The binder covers a surface of ribosome-binding factor A from Buchnera aphidicola where β-strands lie alongside helices, and where aromatic and aliphatic side chains mingle with lysines. All structures here are predicted, and each verdict on binding is computed from those modelled interfaces rather than measured.

The target's sequence is: MLKGCHRAVKLERNLHKEIAIIIQQRLKDPRLNEFITISEVKLSLDLSYAKIFVTFLKEKNKKKIKLMLFVLQRSSSYIRSILNKNIYLRIVPKLFFIHDVSFLNGIFISKLIDKNMPS

The starting design, a 68-residue helical minibinder, is: SEKERQREILMMIFLKAAVGGPFSEEDLKKIKSVLKELFGSNADAAYELFKKDPFALAKKALDKIENQ

Co-folded model of the target and the binder:
Amino acid sequence: MLKGCHRAVKLERNLHKEIAIIIQQRLKDPRLNEFITISEVKLSLDLSYAKIFVTFLKEKNKKKIKLMLFVLQRSSSYIRSILNKNIYLRIVPKLFFIHDVSFLNGIFISKLIDKNMPS
Amino acid sequence: SEKERQREILMMIFLKAAVGGPFSEEDLKKIKSVLKELFGSNADAAYELFKKDPFALAKKALDKIENQ
Repeated sequence: MLKGCHRAVKLERNLHKEIAIIIQQRLKDPRLNEFITISEVKLSLDLSYAKIFVTFLKEKNKKKIKLMLFVLQRSSSYIRSILNKNIYLRIVPKLFFIHDVSFLNGIFISKLIDKNMPS
Repeated sequence: SEKERQREILMMIFLKAAVGGPFSEEDLKKIKSVLKELFGSNADAAYELFKKDPFALAKKALDKIENQ
């Protein structure tokens, strides 16, 4: 039987570390011309995907942030291939890159949608 | 192609989710339409999942497109 909570937390910490290194050292896209910090990794319960929350130190322009998220998301297969070599997972989760500030806005939007669908 | 249109709509919606919205009524109509195309009679359940966790839905929807 799997120990889901403990193993998931350990894997989240390993993913956080390894993805930060990959973004810093292996992604050479010139559109990623700014320091990117991973603030949180949230792994799904079935380990099939992970939400990677990122911040951008200097950039506040929403269009540029969307572009950098797009580049990160398009790089997810490359990042997963490196993770597969480094972490020895049977299946590397699919990665979704999310702007950390948008996490609060995402919660607000979800509450608005739920309010339109009363139980 | 139909797969490309579905991917474009999904990517636009999920990039909006990734930056915290906002979602217009038109955006919600587009995702509901794509979910009906992909999931048929399960489209309402898929939309409930989208409301709860748009990235969980993104995983399922992209897998469905690739398996068509």

## K59A

What happens when K59A shortens a lysine in the binder's fourth helix, in a starting design whose placement is too uncertain to assign contacts?

The substitution is predicted to boost binding and is carried forward. The binder now takes a definite position, with A59 against the target's strand residues Y49 and F96. A methyl group probably suits these rings better than a long, charged side chain.

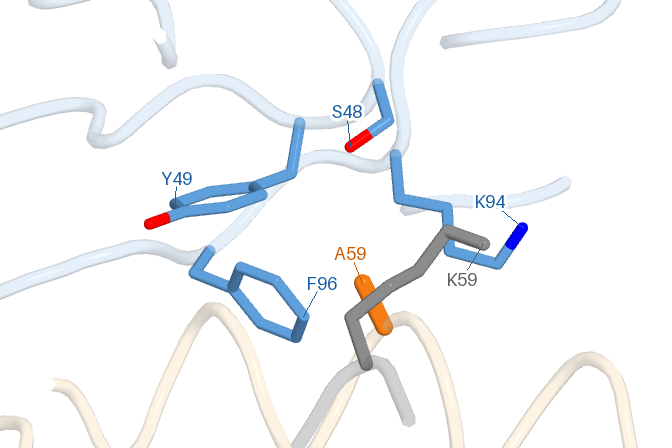
K59A, with the old side chain gray, the new one orange, and target residues S48, Y49, K94 and F96 blue. Each close-up shows one of several predicted models, with close polar atoms joined by dashes; some don't hold up in repeat predictions, and the text doesn't count them.

## F55K

Binder F55, in the same helix, rests on target K51, F96 and I98. What does F55K do?

It is predicted to diminish binding sharply, so F55 stays. The variant cannot be placed reliably, perhaps because it brings a positive charge onto a largely nonpolar patch beside a target lysine.

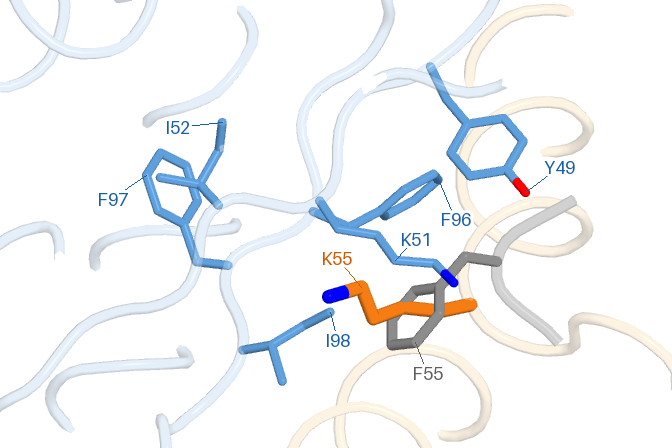
F55K laid onto the earlier design's pose, with target Y49, K51, I52, F96, F97 and I98.

## L62E

Farther along that helix, binder L62 leans on target K94. How does L62E fare?

This variant is predicted to boost binding and becomes the best design so far. Binder E62 still lies against target K94 and adds a salt bridge to it. The pairing of opposite charges is the likely benefit.

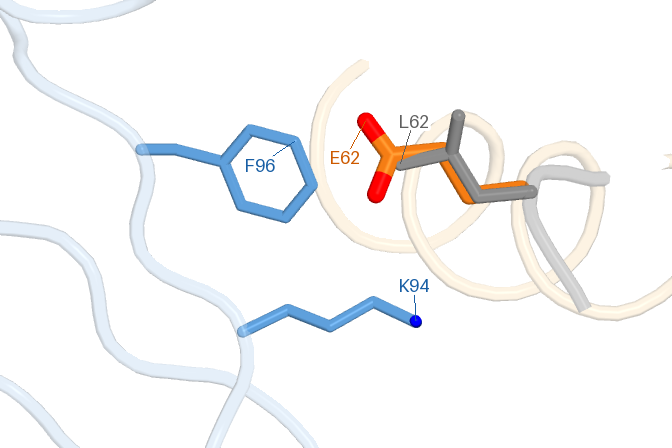
L62E beside target K94 and F96.

## F55P

What if F55P puts proline in place of the binder ring that meets target K51, F96 and I98?

The change is predicted to diminish binding greatly and is dropped. No dependable arrangement of the complex emerges. Proline lacks the broad aromatic surface and also restricts the backbone, and either could contribute.

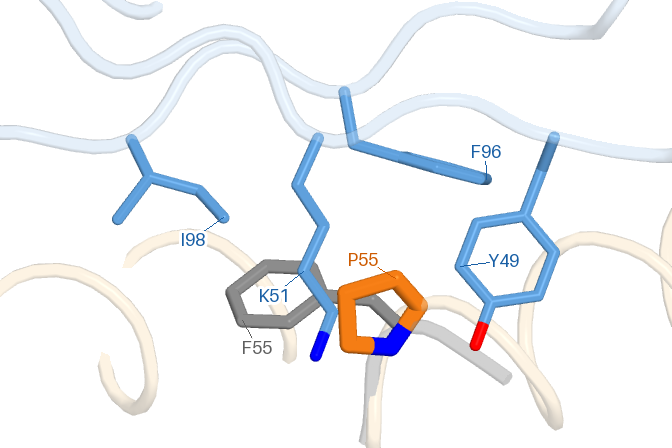
F55P overlaid on the earlier design's pose, with target Y49, K51, F96 and I98.

## G21E

Binder G21, in the loop after the first helix, only grazes target K62. What comes of G21E?

Glutamate here is predicted to boost binding, and it joins K59A/L62E in the best design so far. It forms a salt bridge with K66 on a target helix, apparently using a charge that glycine has no side chain to reach.

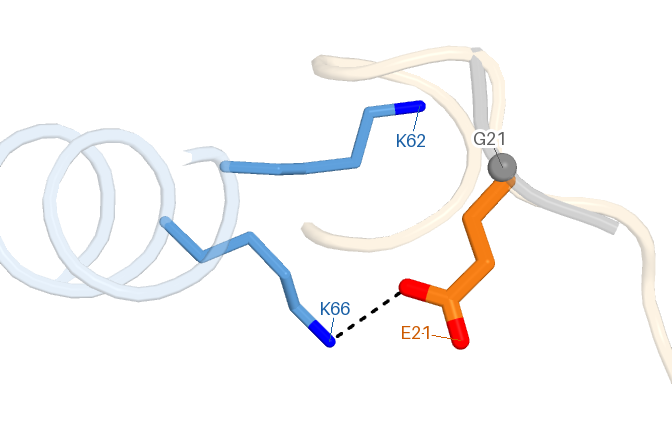
G21E near target K62 and K66.

## V19F

At the end of the binder's first helix, V19 sits against target K66. What is the effect of V19F?

It is predicted to diminish binding, and valine is retained. The ring touches more of the target, namely K62, I65, K66, L69 and H99, while binder A18 picks up target I98. These added contacts do not explain the loss, though the ring may fit awkwardly.

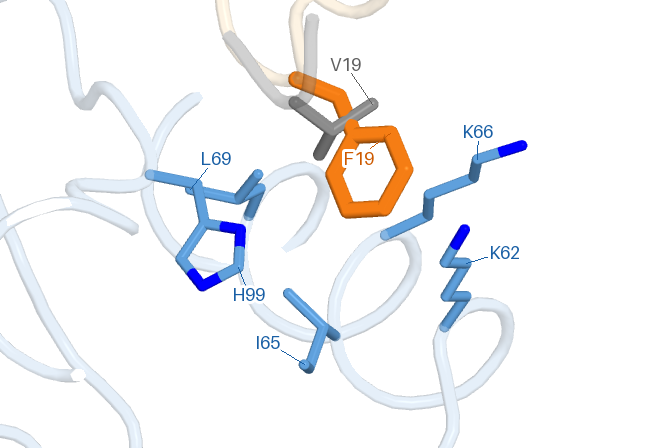
V19F among target K62, I65, K66, L69 and H99.

## D53Y

Binder D53, in the loop before the fourth helix, hydrogen-bonds to target Y49 and forms a salt bridge with target K51. How does D53Y compare?

Tyrosine is predicted to diminish binding severely, so the aspartate remains. The binder's placement becomes uncertain. A bulky, neutral ring cannot reproduce the salt bridge, which suggests that the short acid helps anchor this loop.

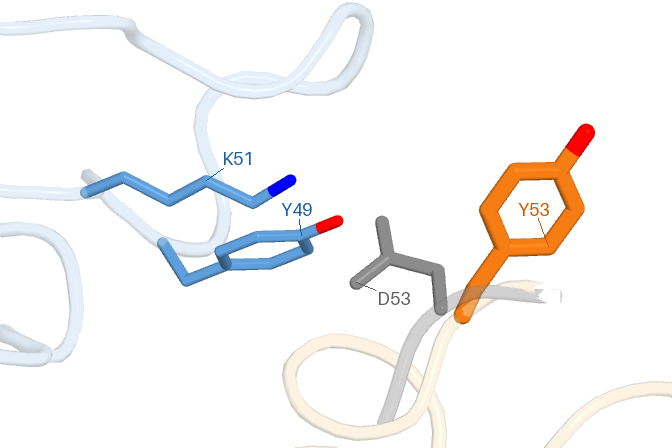
D53Y laid onto the earlier design's pose, with target Y49 and K51.

## F55L

What follows when F55L offers target K51, F96 and I98 a leucine instead of the phenylalanine they touch?

The variant is predicted to diminish binding by a wide margin and is set aside. Leucine reaches the same residues, but binder D53 loses its salt bridge to target K51, and binder A58 loses contact with target F96. With lysine and proline also faring poorly, the position seems to need phenylalanine's size and flat shape as well as its nonpolar character.

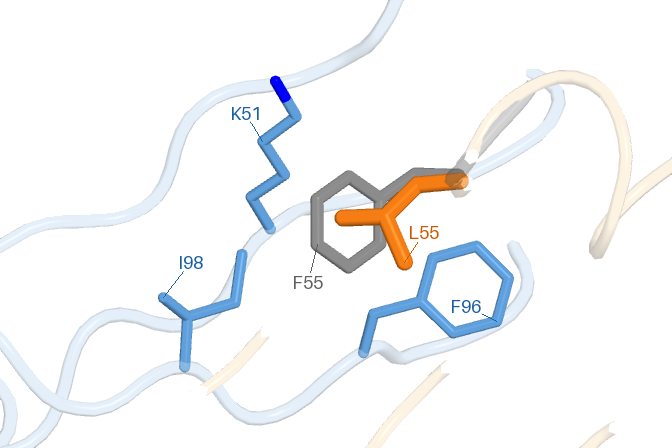
F55L with target K51, F96 and I98, the old binder laid onto the new pose.

## A18Q

In the first helix, binder A18 shares a backbone-to-backbone hydrogen bond with target H99. Where does A18Q lead?

It is predicted to diminish binding steeply, and alanine stays. Glutamine contacts target L69, I98 and L104 and hydrogen-bonds to the backbone of target F97 and H99. Binder V19 gains a backbone hydrogen bond to target K62, and binder F23 and F50 meet target I113 and I109, respectively. However, binder D53 loses its links to both target Y49 and K51. Making room for glutamine plausibly costs more at that anchor than the new contacts repay.

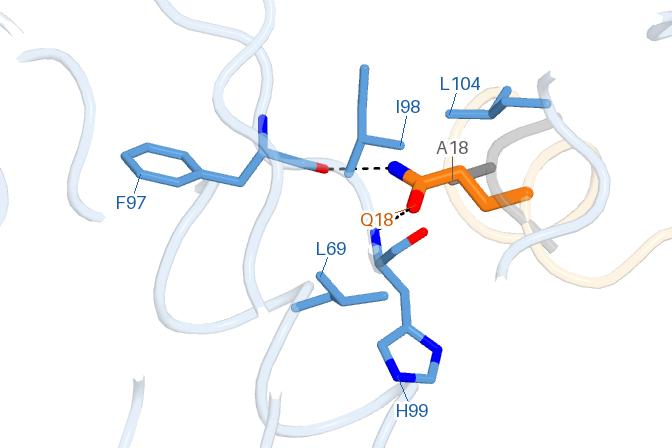
A18Q with target L69, F97, I98, H99 and L104, the old binder overlaid on the new pose.

## L15Q

Binder L15, also in the first helix, nestles against target K66, L69 and F70. What does L15Q bring?

This substitution is predicted to diminish binding and is not kept. Of those target partners, glutamine retains only F70. Its polar amide is probably a poorer match than leucine for this greasy helical surface.

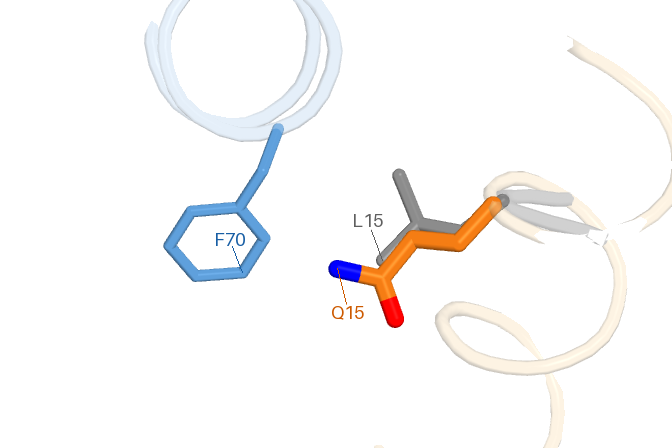
L15Q with target F70, the old binder laid onto the new pose.

## A58L

Binder A58 touches target F96 from the fourth helix. How does the interface respond to A58L?

Leucine is predicted to boost binding strongly, making K59A/L62E/G21E/A58L the best design so far. Binder L58 keeps the contact with target F96, and binder F14 now reaches target L69. The larger side chain may fill space that alanine leaves empty, tightening the nonpolar packing.

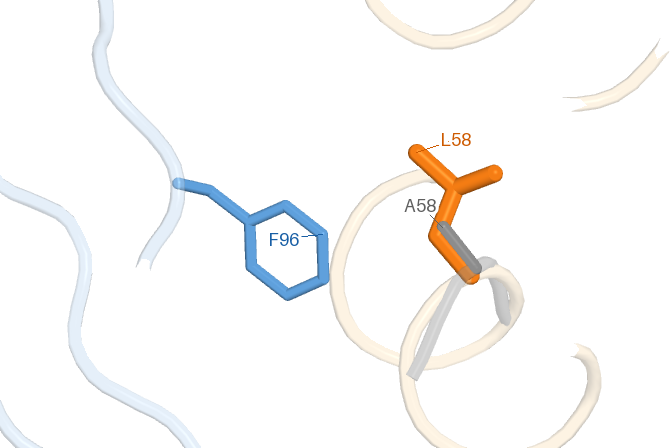
A58L with target F96, the old binder superimposed on the new pose.

## S24Q

The binder's loop residue S24 has no consistent contact with the target. What does S24Q do?

Predicted binding is about the same, and serine is kept. Glutamine finds no lasting partner either, so the position probably contributes little to the interface.

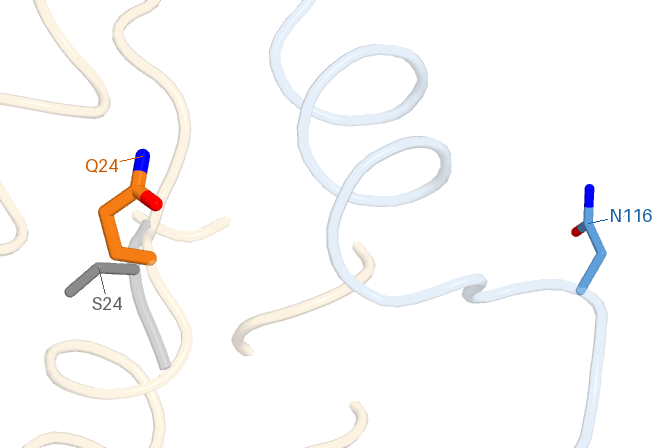
S24Q shown with target N116.

## A59I

Binder A59 lies against target Y49 and F96. What happens with A59I?

The branched side chain is predicted to diminish binding greatly, so alanine remains. Isoleucine touches both rings plus target K94, and binder F55 gains target Y49. But binder D53 loses its salt bridge to target K51, and binder F14 and E62 no longer pack against target L69 and K94, respectively. Since alanine outranks both lysine and isoleucine, this spot likely needs a small residue for the helix to seat properly.

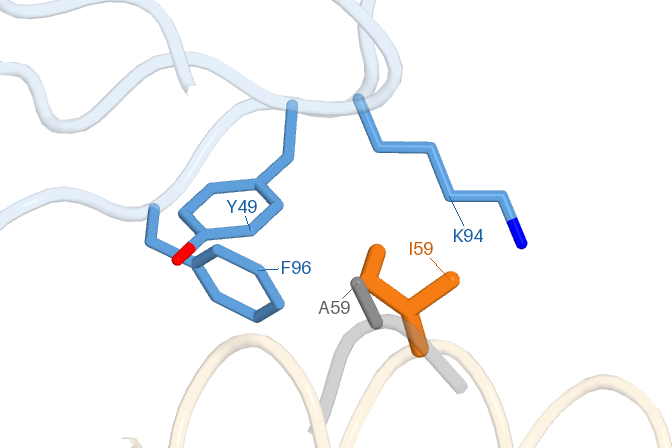
A59I beside target Y49, K94 and F96.

## F23D

The binder's loop residue F23 brushes target I109 and N116. How does F23D turn out?

It leaves predicted binding essentially unchanged and is not carried forward. Aspartate makes no persistent target contact, the binder shifts, and its F55 meets target Y49. The ring's glancing contacts appear to be dispensable.

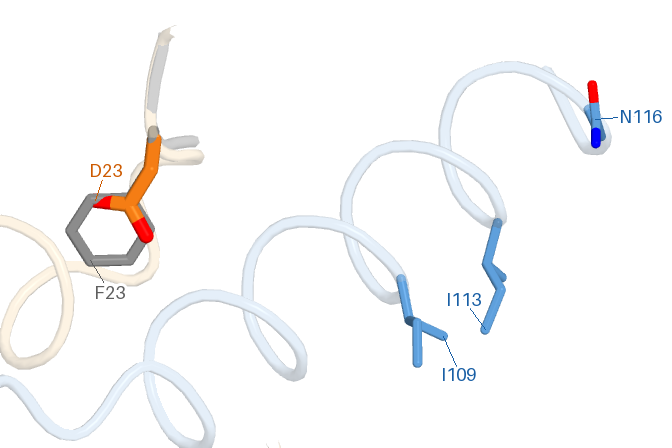
F23D shown with target I109, I113 and N116.

## E21F

Binder E21 holds a salt bridge with target K66. What is the result of E21F?

The exchange is predicted to diminish binding, so glutamate stays. Phenylalanine merely skims target F108, the salt bridge is gone, and binder F14 loses target L69. As with the comparison to glycine, negative charge seems to be what this position contributes.

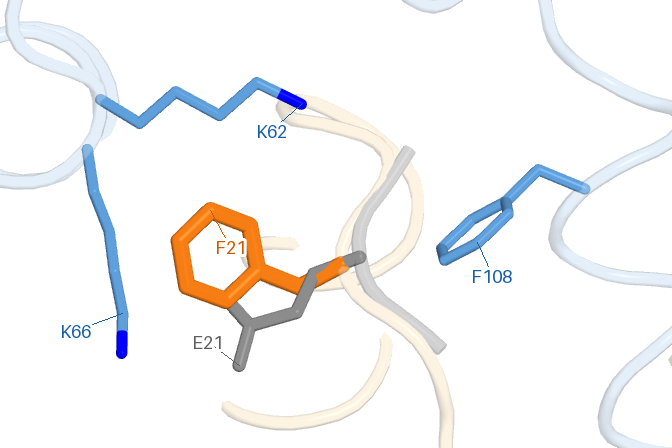
E21F with target K62, K66 and F108.

## E25I

In the binder's second helix, E25 makes only faint contact with target N116. What about E25I?

Binding is predicted to stay roughly level, and the substitution is not adopted. Isoleucine just reaches target N116 and P118, so the site is probably too peripheral for this change in chemistry to matter.

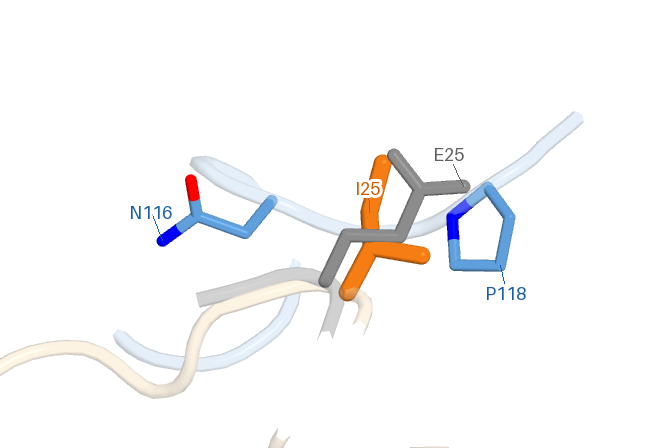
E25I near target N116 and P118.

## What the target asks of a binder

Which design ranks highest overall?

It is G21E/A58L/K59A/L62E, which is predicted to boost binding greatly over the start and has a confidently modelled interface.

Its sequence is: SEKERQREILMMIFLKAAVGEPFSEEDLKKIKSVLKELFGSNADAAYELFKKDPFALLAKAEDKIENQ

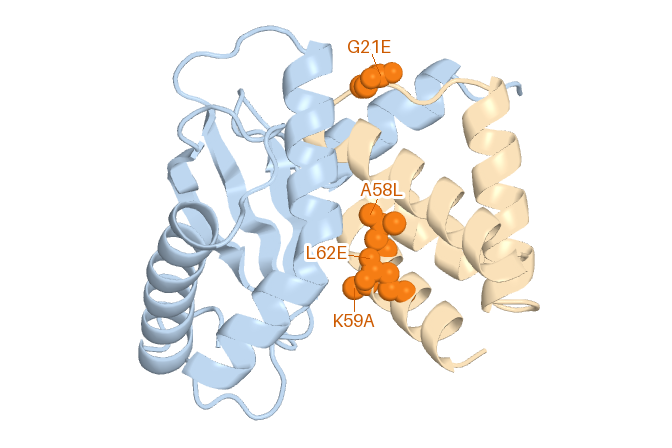
The final complex, with the target pale blue, the binder pale orange, and side chains that differ from the start as orange spheres.

What do the predictions favor?

Over the target's strands, they favor closely fitted nonpolar side chains around target F96: phenylalanine at binder position 55, leucine at 58 and a small alanine at 59. Against the target's helix, they favor leucine at binder position 15, meeting target L69 and F70, with compact residues at binder positions 18 and 19. Binder M11 and F14 extend that patch, while binder P22, L28, F50, K51 and P54 cover target I109, L112 and I113, although no variant tests these positions.

They also favor acids facing the target's lysines. Binder D53 pairs with target K51 and hydrogen-bonds to target Y49, and binder E21 pairs with target K66. Binder E62 lies against target K94, whose salt bridge in the final model is with binder D63.

What do they argue against?

The predictions discourage replacing binder F55 or D53, making position 15 polar, removing the acid at 21, and adding bulk at 18, 19 or 59, where larger residues touch more of the target yet rank lower. The substitutions tried at binder positions 23, 24 and 25 make little predicted difference.